Researcher: A tyrosine on one of the target's helices sits at the centre of this site. The target is a DciA family protein from Candidatus Erwinia haradaeae, and the binder is a nanobody, numbered sequentially along its chain.

The partial target sequence is: MRDHQPQLAQSFLEKAQKKSILQYIYQRITILNEVRLLSYKVIPESLHPWYNIANIHQNTLILNAANANYLMCLHYEKSNLLKTLQEKLLPSLKFIHIRIDPTITTQAAKITQDHHDRFYIDSE

The starting nanobody is: QVQLQESGGGLVQAGGSLRLSCAASGNTSSIDLMGWYRQAPGKEREFVAGIYGDDTVYADSVKGRFTISRDNAKNTVYLQMNSLKPEDTAVYYCAAITIKYHLVYWGQGTQVTVSS

The two are predicted to dock like this:
């Protein structure tokens, strides 16, 4: 319920808070994007559409997996991913937690069609 | 897919001005935020200015000197940089952001060099 609406919802009472939230997003989104990019170098390509980076909180990286099968697949990648992230990007990172987000199946289809980034270079 | 084309960088004397432009093309309906980042040699890339609807946000180091604006009809954002200082020397990157997926599309960057 808390996360069903964007933090950017319009409210006269929250105008100053909205600017603080926007600045936080701009500063944080780049590190989360870098985590996603680096994870693609560790995690097999067959899994890439079926997970995303949810957040980093209290030295824990949180991954969303599309279902229990993909969660189990990602579980086997945790120690290599953690080691790589610690060495190259986040030396204070301690844990990786994987949870299920069933909306990823919808997200993966949309991303394949609409939101390619540099990692989908095969379209070149 | 989203493509970003920056322009407007160059060499300028301290105290001078430059205006950067960033035109977005491709599937631009998916973009939630646009903004500018910069990276000086040997430093991490840092946030400069962002725009969402009519709301603007700025890094403290540029408040009062830089102004971000946009032309929705052209899917273009601008960064007006006034009172430039040598510490503003960096490669400036346009960014387009899809918040839900943590996707950041980057331009190729434009060099801004401020000489004293």

Modeller: That is the target's Tyr26. The nanobody surrounds it with Leu33, Tyr37, Phe47 and Ile97, and hydrogen bonds to it through the backbone of Met34 and Ile51. All structures and binding effects here are computed, not measured. Each round is compared with the parent sequence, the best design so far.

Researcher: The binder's His102, in CDR3, hydrogen bonds to the backbone of the target's Ile53. Give me a call on H102M: keep, cut, or indifferent?

Modeller: Cut; predicted binding is far worse, and no reliable pose emerges. Methionine lacks both the ring and its hydrogen-bonding nitrogens, and either could matter.

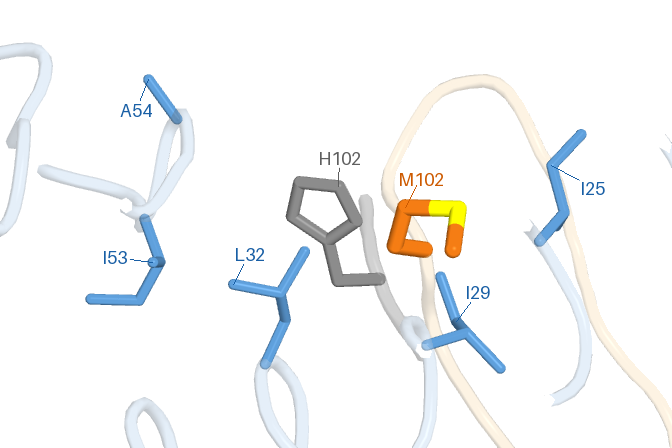
H102M overlaid on the parent's pose, with the old side chain gray, the new one orange, and target residues including Ile29, Leu32 and Ile53 blue. These views use one predicted model apiece and draw its polar contacts as dashes; only those that persist from model to model count as bonds in the text.

Researcher: Ile97, in CDR3, rests against the target's Tyr26 and Ile29. True or false: the I97L variant binds less tightly than the parent.

Modeller: False; it is predicted to bind more tightly and becomes the parent. Leucine keeps both partners while the pose shifts. The binder's Tyr37 and Val104 backbone gain hydrogen bonds to the target's Thr30 and Asn33 respectively, and Leu103 meets its Arg36, though Trp106 leaves Thr30. Branching farther from the backbone may let the nanobody settle better.

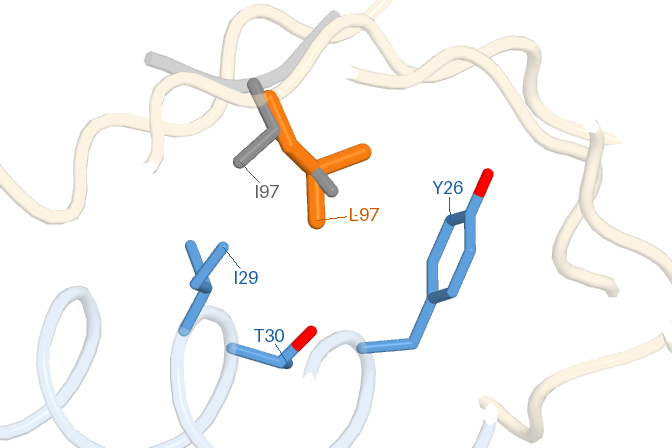
I97L beside the target's Tyr26, Ile29 and Thr30.

Researcher: Gly50, in CDR2, grazes the target's Tyr26, while Val104, in CDR3, contacts Ile29 and Asn33. Is binding diminished in G50I/V104Y?

Modeller: Yes, greatly, by prediction, with no convincing complex. Both mutations add bulk near the helix, so crowding is plausible, but either could be responsible.

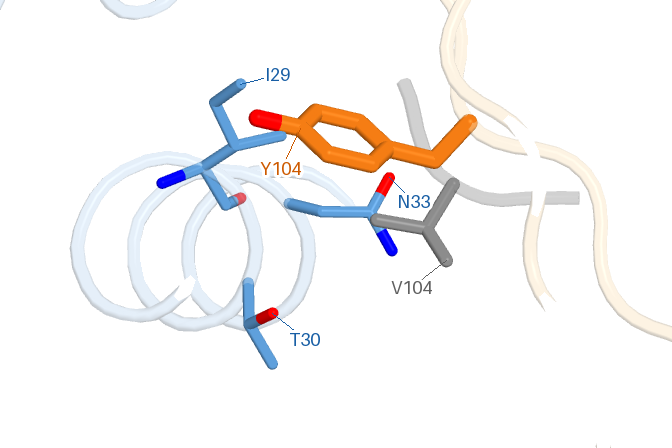
V104Y overlaid on the parent's pose near the target's Ile29, Thr30 and Asn33.

Researcher: Gly35, in CDR1, also lightly brushes the target's Tyr26. Predict the consequence of G35W for engagement.

Modeller: Probably much weaker engagement, as the model finds no dependable pose. Tryptophan may fill space that the tyrosine needs.

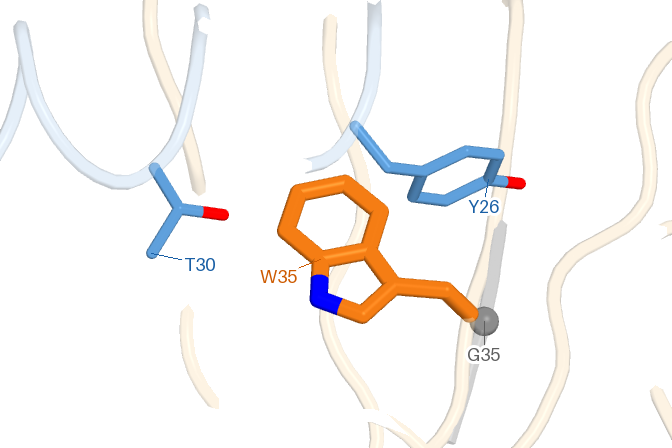
G35W overlaid on the parent's pose near the target's Tyr26 and Thr30.

Researcher: In this parent, His102 lies against the target's Ile29 and Leu32 as well as bonding to Ile53. Does H102M bring stronger binding here?

Modeller: No, predicted binding weakens. This time a pose holds, with methionine keeping the hydrophobic contacts but losing the hydrogen bond. A flexible chain seems a poor substitute for the ring.

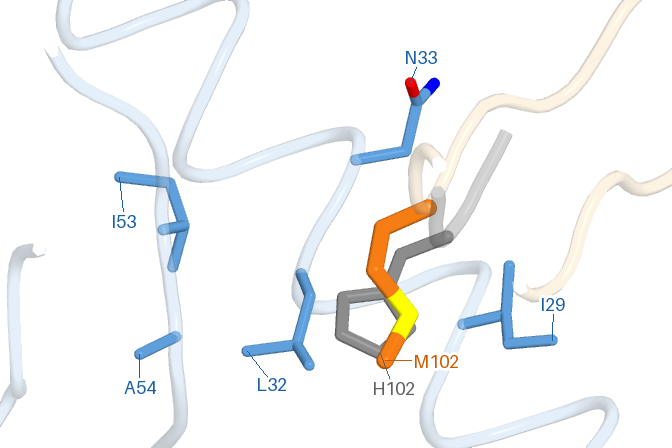
H102M among the target's Ile29, Leu32 and Ile53.

Researcher: Lys100, in CDR3, has no lasting contact with the target. Keep, cut, or indifferent on K100R?

Modeller: Indifferent; computed binding is about flat, so lysine stays. Arginine finds no steady partner either, although the binder's His102 slips off Ile29. Exchanging positive side chains away from the interface probably matters little.

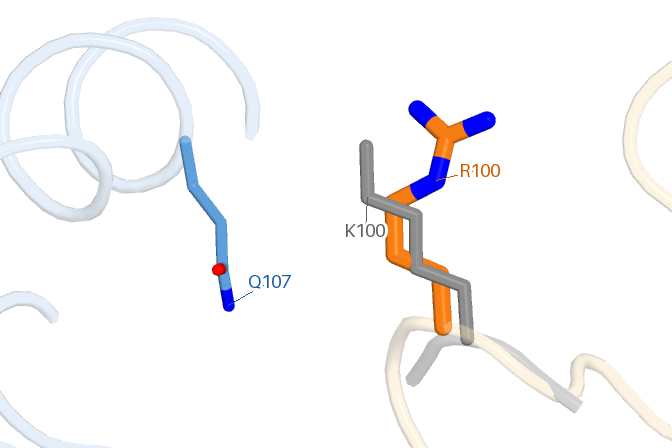
K100R with the target's Gln107.

Researcher: In CDR2, Ile51 bonds to the target's Tyr26 through its backbone, and Val57 touches Leu22 and Gln23. True or false: I51K/V57F binds less tightly than the parent.

Modeller: True, far less tightly in the prediction, with no credible pose. Lysine might unsettle the backbone holding Tyr26, or phenylalanine might crowd the helix; the pair cannot separate these possibilities.

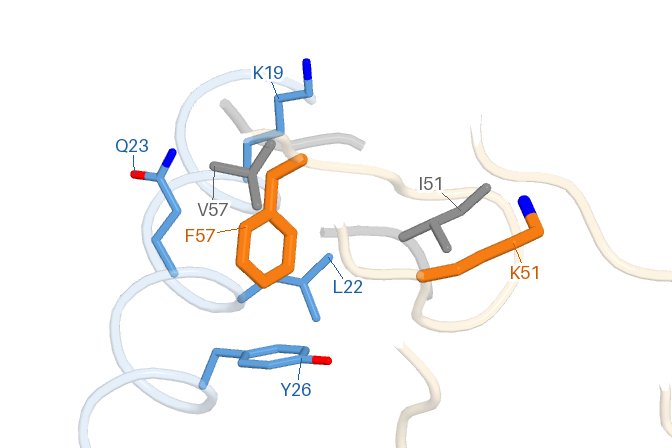
I51K/V57F near the target's Leu22, Gln23 and Tyr26.

Researcher: Ile99, in CDR3, leans on the target's Ile29. Is binding diminished with I99T?

Modeller: Yes, predicted binding drops sharply and the pose becomes uncertain. Threonine is also branched, but smaller and polar, which suggests this spot needs hydrophobic cover.

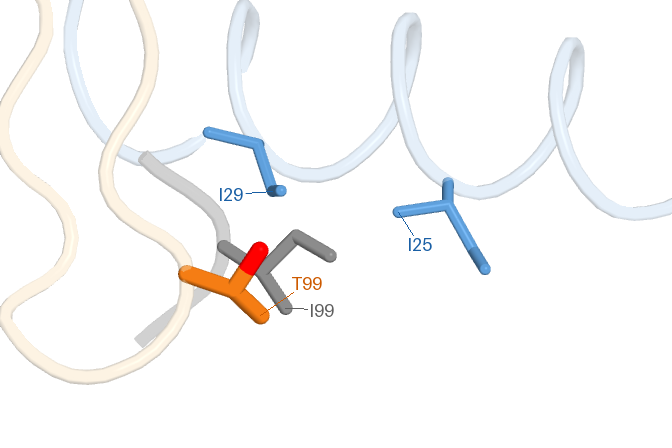
I99T near the target's Ile25 and Ile29.

Researcher: Back to Gly35, at the edge of the target's Tyr26. What does G35L do to engagement?

Modeller: It probably weakens it greatly; again no trustworthy pose appears. With both leucine and tryptophan failing, glycine's contribution is likely the room it leaves.

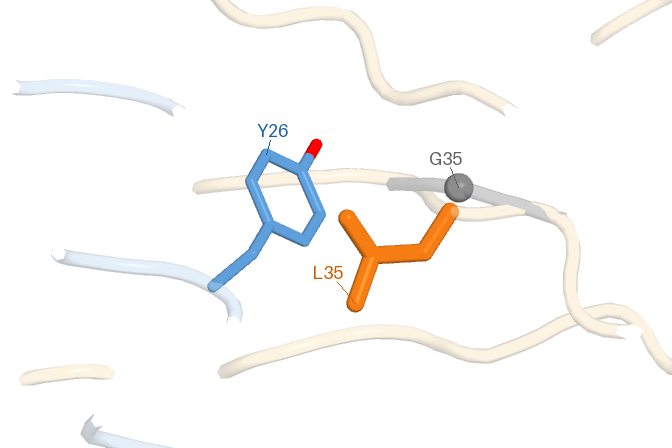
G35L overlaid on the parent's pose beside the target's Tyr26.

Researcher: Leu97 contacts the target's Tyr26 and Ile29, and Tyr101, in CDR3, touches and hydrogen bonds to its Gln107. Does L97R/Y101N strengthen binding?

Modeller: No, modelled binding weakens and the pose moves. Arg97 only skims the target's Ile25, and Asn101 has no steady partner. The binder's Tyr37 and Trp106 reach Ile29, but Tyr37 loses its Thr30 bond, His102 leaves Ile29 and Leu32, and framework Glu44 nears the target's like-charged Glu34. Charge at hydrophobic position 97 is a plausible cause, though the mutations are not separated.

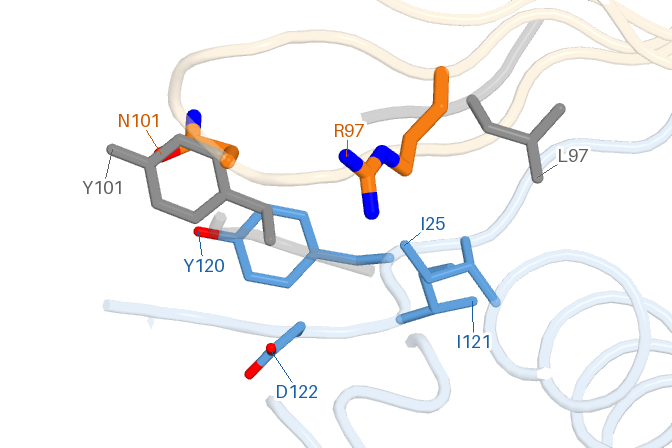
L97R/Y101N, with the parent overlaid on the new pose, near the target's Ile25, Tyr120, Ile121 and Asp122.

Researcher: Tyr52, in CDR2, lies on the target's Leu22, and Leu97 on Tyr26 and Ile29. Your call on Y52I/L97I?

Modeller: Cut; predicted binding is far worse, without a settled pose. This reverses the helpful I97L, but the starting design docks with isoleucine there, so losing the Tyr52 ring may contribute too.

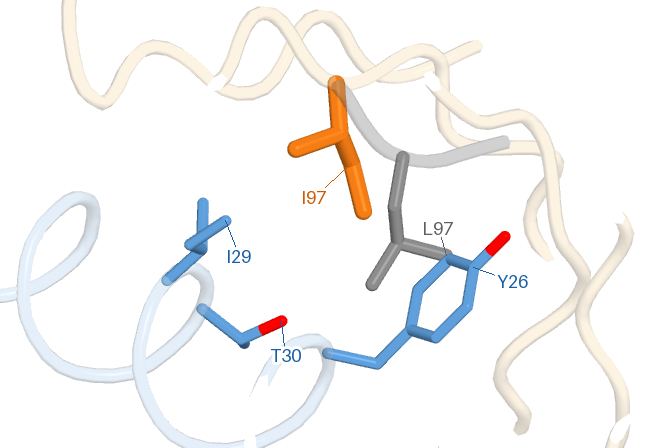
L97I beside the target's Tyr26, Ile29 and Thr30.

Researcher: His102 still contacts the target's Ile29 and Leu32 and bonds to Ile53. True or false: H102F binds less tightly.

Modeller: False; predicted binding is roughly equal, and histidine stays. Phenylalanine gives up the hydrogen bond but nestles against all of those residues, while the binder's Tyr101 and Leu103 reach the target's Ile111 and His115. So the bond looks dispensable when a ring fills the space.

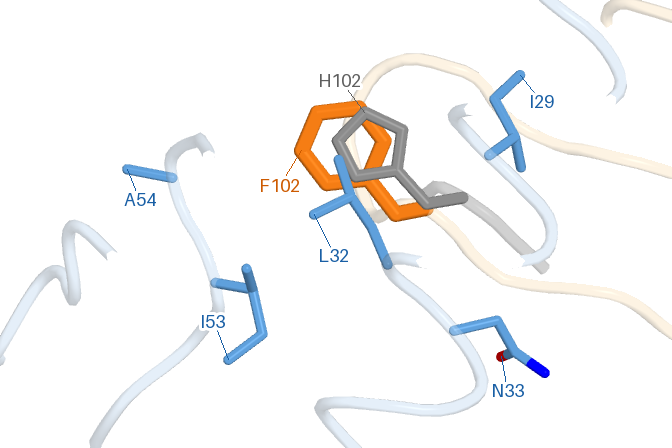
H102F among the target's Ile29, Leu32 and Ile53.

Researcher: Val57 sits against the target's Leu22 and Gln23, and Leu103, in CDR3, against its Arg36. Is binding diminished in V57A/L103R?

Modeller: No, it is predicted to be enhanced, and both mutations enter the parent. Alanine keeps valine's partners with less bulk. Arg103 lies along Arg36 despite their like charges. Arginines can stack, but the contacts do not explain the gain, and neither mutation can take the credit alone.

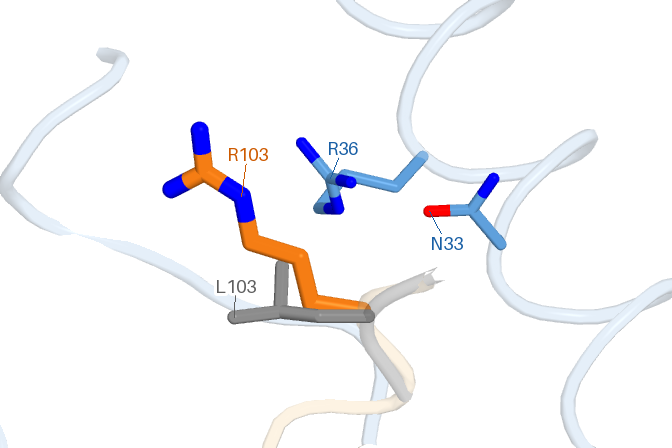
L103R beside the target's Asn33 and Arg36.

Researcher: In the new parent, His102 retains the target's Ile29, Leu32 and Ile53. Predict the consequence of H102M now.

Modeller: Probably weaker engagement. Methionine keeps only Leu32. It trails histidine in every background tried, consistent with a preference for a flat ring.

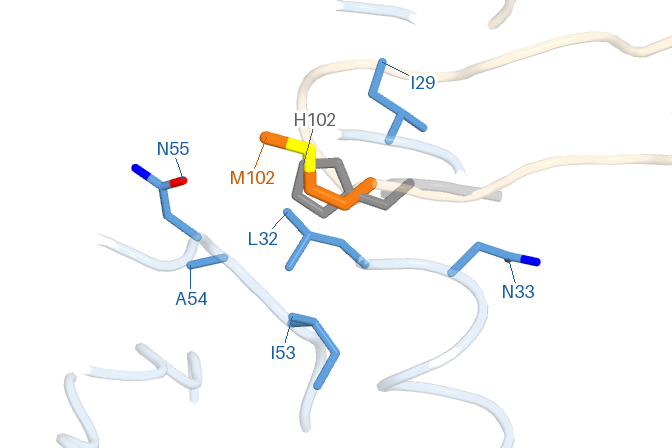
H102M near the target's Ile29, Leu32, Ile53 and Asn55.

Researcher: Tyr101 now makes only glancing contact with the target's Arg36, Asn52 and Gln107. Does Y101W bring stronger binding?

Modeller: No; predicted binding about matches the parent, which keeps tyrosine. Tryptophan settles against Gln107, but this peripheral contact apparently adds little.

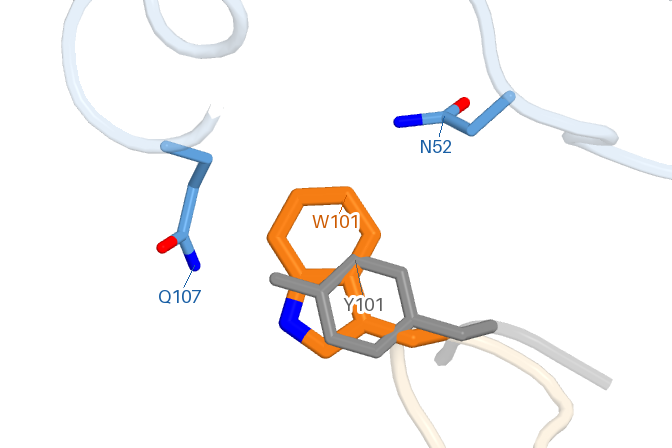
Y101W near the target's Asn52 and Gln107.

Researcher: Leu97 remains against the target's Tyr26 and Ile29. Keep, cut, or indifferent on L97V?

Modeller: Cut; computed binding is far worse, with no reliable docking. Valine is shorter and, like isoleucine, branches next to the backbone. Leucine's shape and reach seem to matter, beyond being hydrophobic.

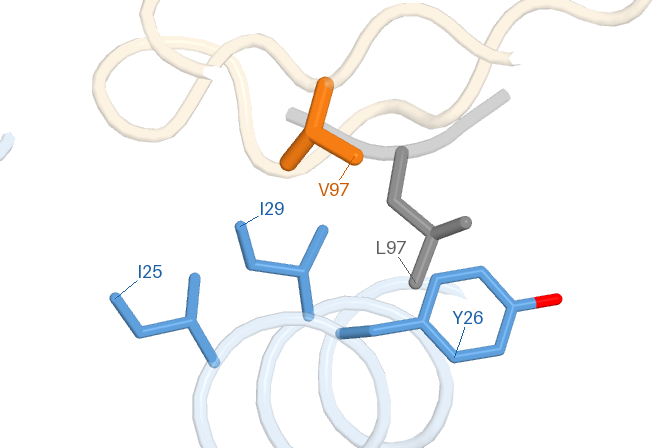
L97V near the target's Ile25, Tyr26 and Ile29.

Researcher: Which design comes out best overall?

Modeller: The one carrying V57A/I97L/L103R. It is predicted to bind far better than the start, with moderate confidence in its interface.

Its sequence is: QVQLQESGGGLVQAGGSLRLSCAASGNTSSIDLMGWYRQAPGKEREFVAGIYGDDTAYADSVKGRFTISRDNAKNTVYLQMNSLKPEDTAVYYCAALTIKYHRVYWGQGTQVTVSS

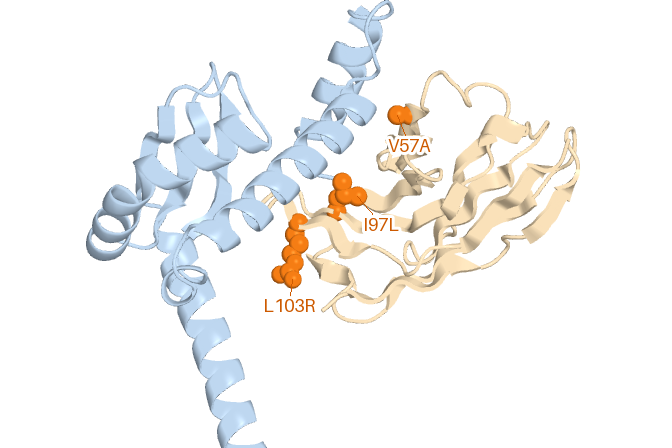
The final complex, with the target pale blue, the binder pale orange, and side chains that differ from the start as orange spheres.

Researcher: So what does this target want from a binder?

Modeller: The predictions favor enclosing its Tyr26 with the binder's Leu33, Tyr37, Phe47 and Leu97, preserving the backbone bonds from Met34 and Ile51, and leaving room at Gly35. Around the target's Ile29 and Leu32, they favor leucine at binder position 97, hydrophobic isoleucine at 99, and a histidine or phenylalanine ring at 102. The binder's Tyr52 covers Leu22, Tyr37 bonds to Thr30, and Val104 holds Asn33. Ala57 and Arg103 are supported only as a pair, while positions 100 and 101 tolerate similar side chains.

They argue against bulk at binder position 35, valine at 97, threonine at 99 and methionine at 102. Charge at 51 or 97, added bulk at 50, 57 or 104, and losing the ring at 52 are also suspect, though each appears only alongside another mutation.